The target is a bacterial HotDog ACOT-type domain-containing protein.

Target sequence: MTSTTAPDEAPHLAPTIRTIAMPADTNPAGDIFGGWLLAQMDFAAGAAAARRAKGRCATVAIDAMQFLKPVYVGDEVSLYAEVVHVGRTSMKISVEAWRRSRENEETEQVTRGTFTFVAIDAQRRPRSID

Starting minibinder: DDDDDFDDDFSDDEIDIDSDNLNDLIKQIILKLMFAFDPEGVENTKLKVKIPLGGFDDDSFQRLFMRYYREIFHS

All structures and effects on binding described here are computed predictions, not measurements.

The first design is I51V/F56H. Bottom line: predicted binding is essentially unaffected. Neither shortening a side chain in the binder's second strand nor making a loop ring more polar yields a reliable placement on the target. The starting sequence, which also lacks one, remains the baseline.

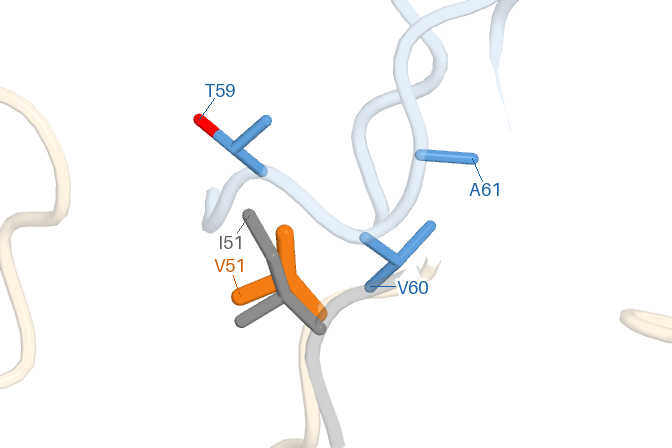
I51V near target T59, V60 and A61, with the old side chain gray, the new one orange and target residues blue. Here and below, any dashes link polar atoms that lie close in one sampled model; the description keeps to bonds found in a majority of the models.

The V42L/F73R variant is expected to bind about as tightly as the baseline. It enlarges a binder loop residue and puts a charge in the second helix, but docking stays uncertain and neither mutation is kept.

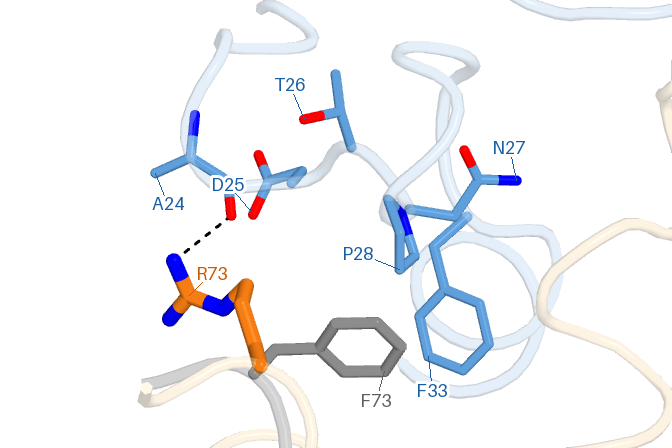
F73R near target T26, N27, P28 and F33.

With S11T, the modelled interface is likely on a par with the baseline's. One extra methyl group in a binder loop does not settle the placement, and serine stays.

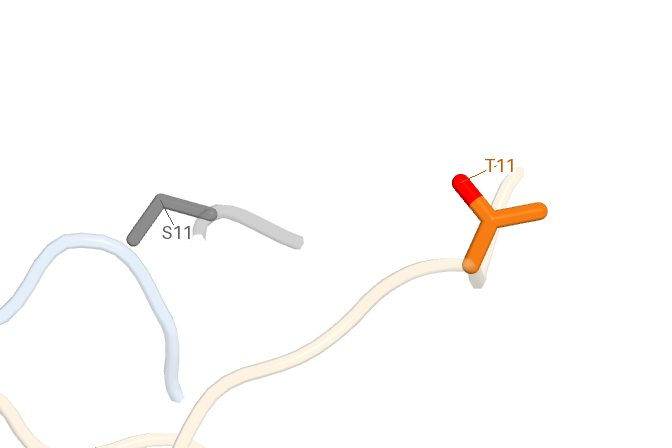
S11T, with the old binder overlaid on the new pose and no target residue close enough to draw.

For M34S/T45K, the upshot is poorer predicted binding. The binder loses a hydrophobic side chain in its first helix and gains a charge in its second strand. With neither design reliably docked, contacts cannot explain the drop, and the pair is discarded.

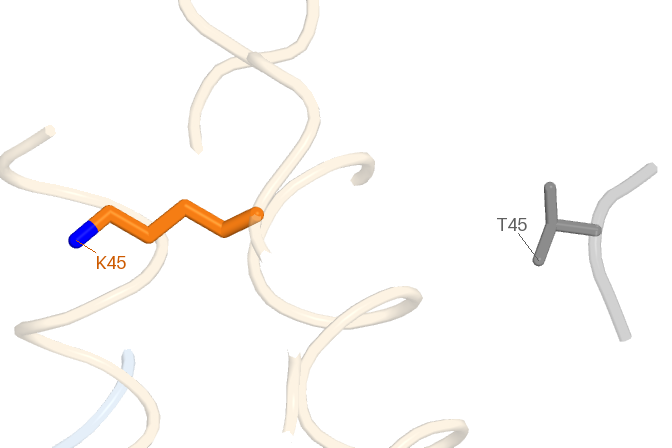
T45K, with the old binder overlaid on the new pose and no target residue within drawing range.

The F37N variant is predicted to bind far more tightly and becomes the baseline. The binder now has a well-defined position, with its loop residue N37 hydrogen bonding to the backbone of target I32 and V71 and packing against target L37, F67, P70 and V71. An asparagine amide can satisfy backbone polar groups as a phenyl ring cannot, which plausibly anchors the loop.

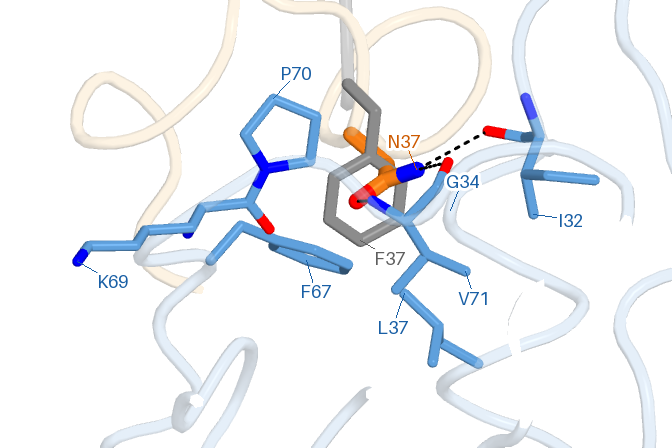
F37N among target I32, L37, F67, P70 and V71.

The interface of V42M/D59E is likely weaker than the baseline's in the prediction, so it is set aside. Binder V42 lies against target F67, L68, K69 and P70, whereas methionine retains only F67 and P70. Binder L33 also loses its backbone hydrogen bond to target G34. Binder position 59 makes no consistent contact either way, so the poorer fit at 42 is the likelier cause, though it is not tested alone.

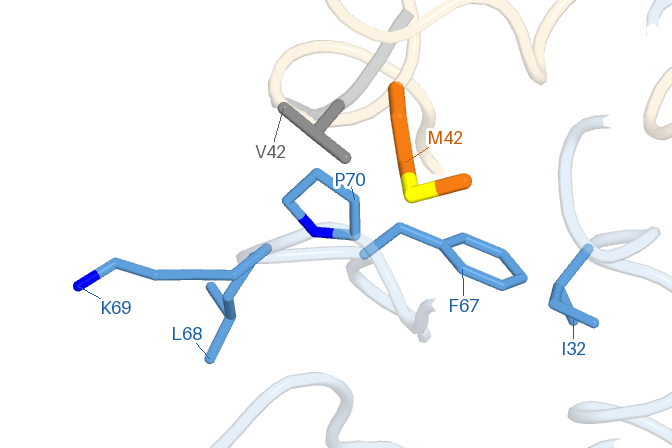
V42M beside target F67, L68, K69 and P70.

V42M/F56D comes down to weaker predicted binding and is not kept. This time binder M42 only grazes target L68, and binder L33 again loses its bond to target G34. A new backbone hydrogen bond from binder D56 to target R124 apparently does not compensate. Both methionine designs suggest that compact valine suits this loop better.

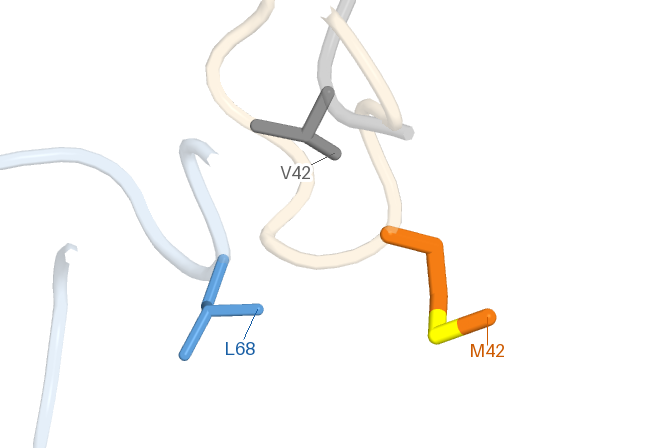
V42M near target L68, with the old binder overlaid on the new pose.

The I51F/Q62H variant is expected to bind more tightly and takes over as the baseline. In the binder's strand, F51 keeps the packing on target T59 and V60 and the backbone bond to V60, while its larger ring also reaches target I62. In the second helix, binder H62 retains glutamine's contacts with target A39 and F43 and adds hydrogen bonds to target D42. Either the wider hydrophobic contact or the new polar pairing could account for the gain.

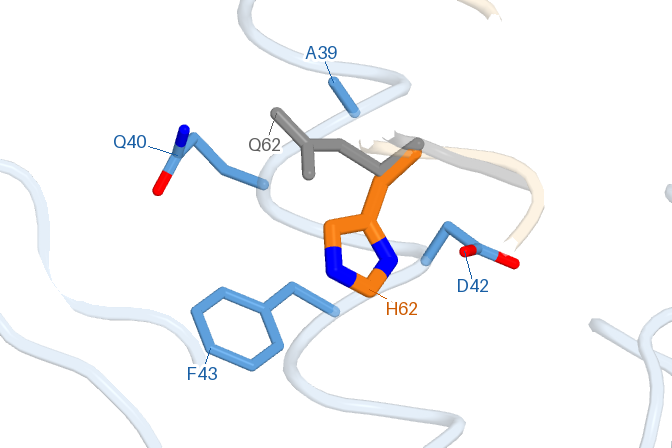
Q62H beside target A39, D42 and F43.

Bottom line on F56W/F61S: much poorer predicted binding, and the baseline stands. Binder F61 packs against target L38, D42 and I62, but serine makes no lasting contact. Binder W56 adds hydrogen bonds to target D42 and T59, yet these probably cannot make up for removing a large ring from the helix face.

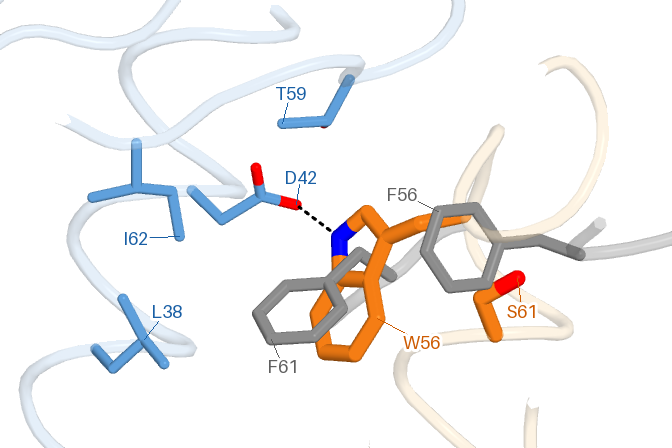
F56W/F61S with target L38, D42, T59 and I62.

The F65Y variant is predicted to bind far less tightly and is dropped. Binder F65, in the second helix, rests on target F33, G35 and L38, and with tyrosine the binder no longer docks convincingly. This snug, nonpolar site seems to offer the added hydroxyl neither room nor a partner.

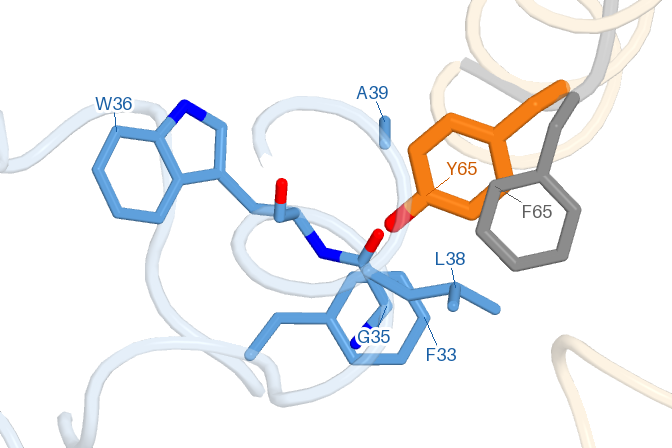
F65Y against target F33, G35 and L38.

For F6M/I30L, the computed interface is likely worse, so neither mutation is retained. Binder loop position 6 still touches target V60, and helix position 30 still touches target F33. Binder V49 loses its packing on target I62, but the contacts otherwise say little about the decline.

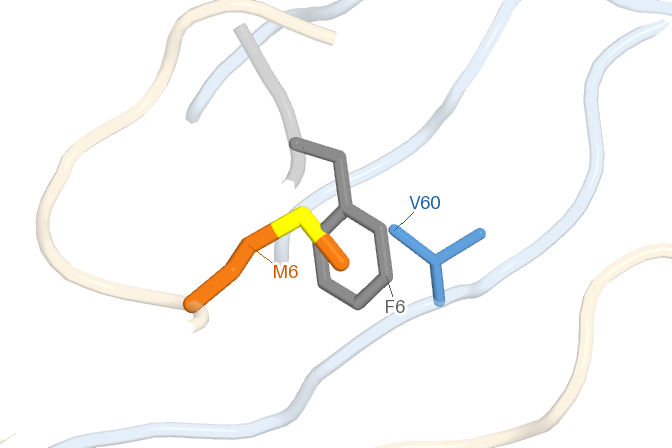
F6M near target V60, with the old binder overlaid on the new pose.

The verdict on M34S/D38S is much weaker predicted binding, and the pair is rejected. Binder S34 keeps a backbone hydrogen bond to target N27 but gives up methionine's packing on target N27, P28 and F33. Binder S38 removes a negative charge near target D31, but also loses aspartate's hydrogen bond to target N27. Two small side chains probably leave this target loop poorly held.

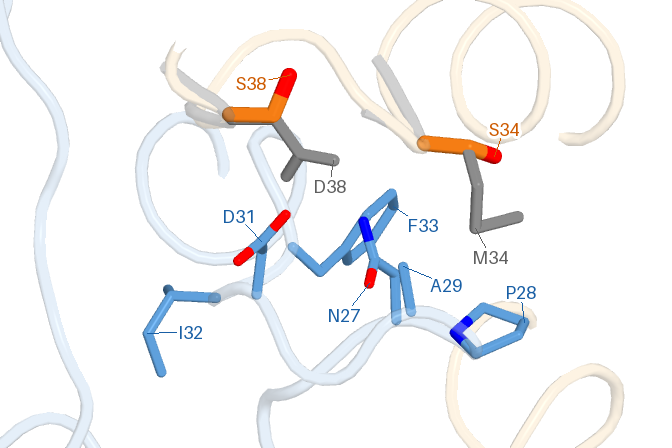
M34S/D38S near target N27, P28, D31 and F33.

The N37F variant, a reversion, is expected to bind less tightly, so asparagine stays. The ring packs on target G34, L37, F67, K69 and P70, but the hydrogen bonds to the backbone of target I32 and V71 vanish, and binder V42 loses part of its packing. Polar anchoring appears to be worth more here than bulk.

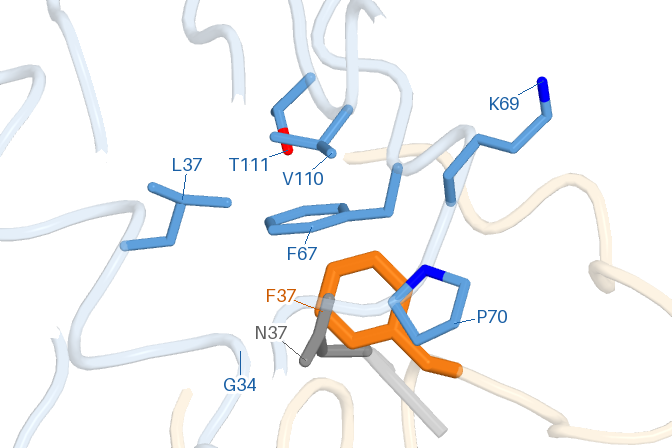
N37F among target G34, L37, F67, K69 and P70.

With D5M/I29R, the predicted interface is likely far worse, and the design is discarded. Binder loop residue D5 had packed on target G87 and R88 and hydrogen bonded to the R88 backbone, while helix residue I29 only brushed target L38. The variant has no dependable placement. The lost polar contact could be responsible, as could a charge disrupting the binder's own core.

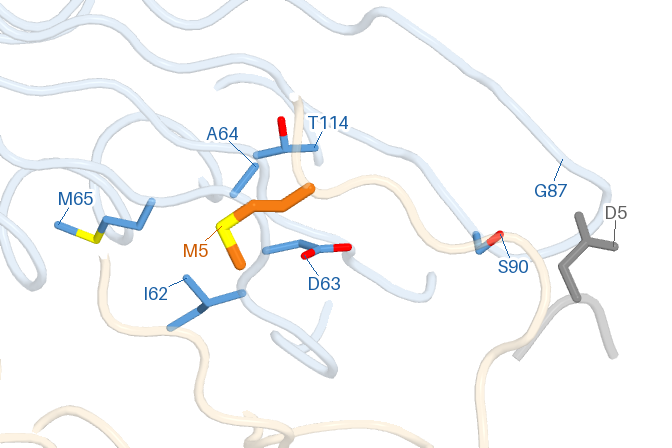
D5M near target I62, D63, G87 and S90, with the variant overlaid on the earlier pose.

L53N amounts to poorer predicted binding and is not adopted. Binder loop residue L53 packs on target V118 and P126, whereas asparagine finds no stable partner. Binder D57 gains salt bridges to target R56 and R124, but binder F61 loses contact with target I62. The nonpolar patch seems to call for a hydrophobic side chain.

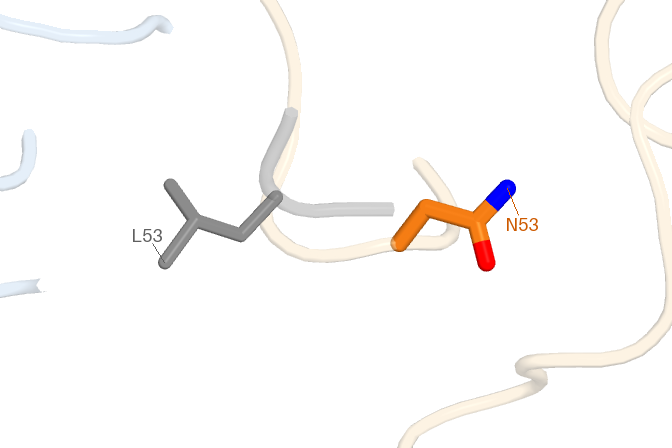
L53N, with the old binder overlaid on the new pose and no target residue near enough to show.

The L47Y/L53E variant is predicted to bind far less tightly, leaving the baseline unchanged. Binder strand residue L47 had packed on target L38 and M65 and bonded to the M65 backbone. Now the whole placement is uncertain. Tyrosine may crowd that site, while glutamate puts a charge where binder L53 met nonpolar target residues.

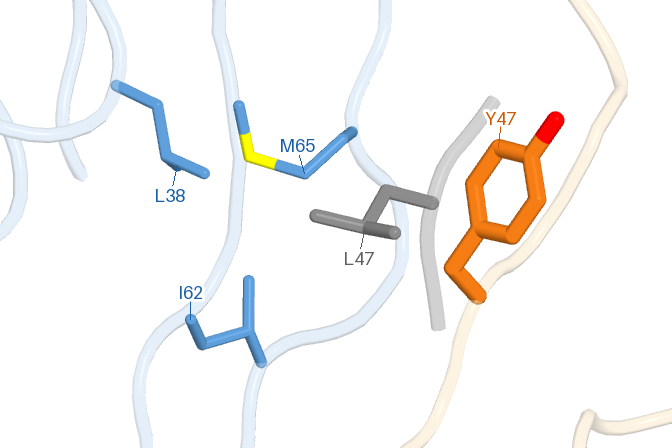
L47Y beside target L38, I62 and M65.

The modelled interface of T45V/F65L is likely better, and this design becomes the baseline. Binder L65 keeps target G35 and L38 and trades target F33 for A39. Binder V45, in the strand, only skims target M65, Q66 and F67, where threonine packed on F67. Leucine may fit the tight site better and valine may stabilize the strand, but their contributions cannot be separated.

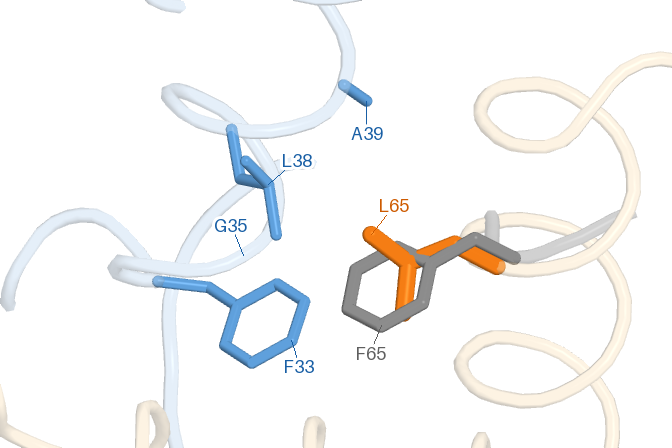
F65L with target F33, G35, L38 and A39.

Bottom line on F56I: much poorer predicted binding, so phenylalanine stays. Binder position 56 exchanges its packing on target T59 for a backbone hydrogen bond. Farther away, binder D38 loses target N27 and D31, and binder E43 loses its backbone bond to target F67. The branched side chain may shift the whole binder, since the local change hardly explains so large a drop.

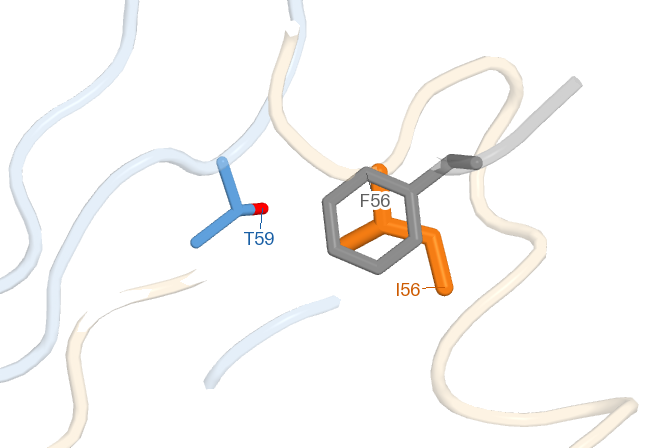
F56I beside target T59.

The D38S/H62Y variant is expected to bind less tightly and is not kept. Binder S38 hydrogen bonds to target N27 and D31, but binder Y62 touches only target A39, losing histidine's bonds to target D42 and its packing on target F43. The side chain of binder N37 also loses its bonds to the target backbone. These losses plausibly outweigh the relief of charge repulsion at binder position 38.

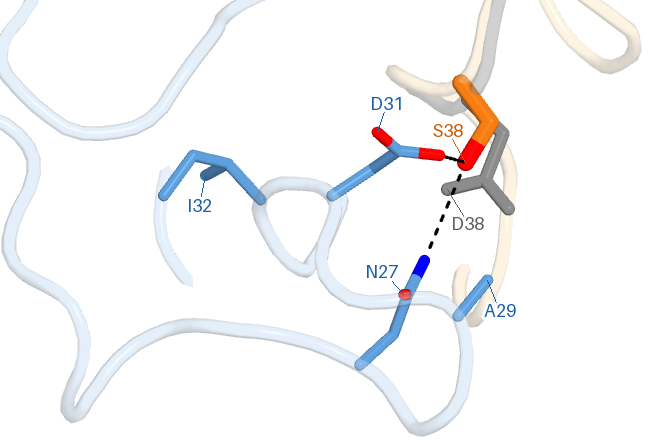
D38S near target N27, A29, D31 and I32.

The best design overall carries F37N, T45V, I51F, Q62H and F65L. It docks with confidence and is predicted to bind far better than the starting sequence.

Final sequence: DDDDDFDDDFSDDEIDIDSDNLNDLIKQIILKLMFANDPEGVENVKLKVKFPLGGFDDDSFHRLLMRYYREIFHS

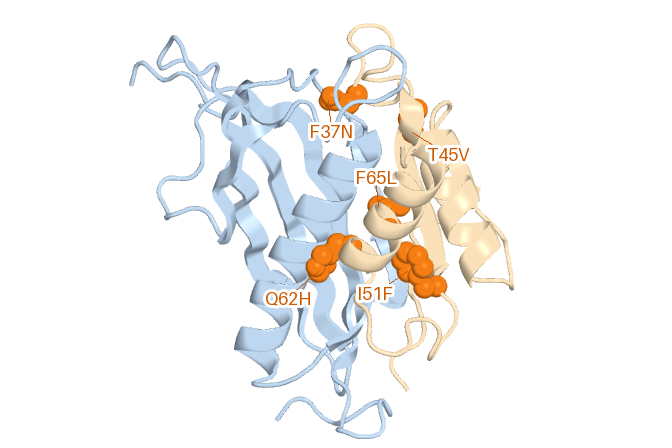
The final complex, with the target pale blue, the binder pale orange and side chains that differ from the start as orange spheres.

The predictions favor, most clearly, asparagine at binder position 37, where it can hydrogen bond to the backbone of target I32 and V71. Around this anchor, they favor keeping M34 and D38 of the binder against the target loop near N27, and compact binder V42 against target F67 to P70. The binder's strand pairs with the target's V60 to M65 through L47, V49 and F51, all hydrophobic. Beyond it, the preferred binder residues are leucine at 53 and phenylalanine at 56.

On the binder's second helix, the predictions favor a large hydrophobic residue at 61 facing target L38 and I62, histidine at 62 for target D42, and a nonpolar residue such as leucine at 65. Single mutations argue against phenylalanine at binder position 37, asparagine at 53, isoleucine at 56 and tyrosine at 65. Paired mutations argue, less directly, against methionine at 42, tyrosine at 47 or 62, and serine at 34 or 61. Throughout, new hydrogen bonds or salt bridges seldom make up for lost packing or a dislodged anchor in these predictions.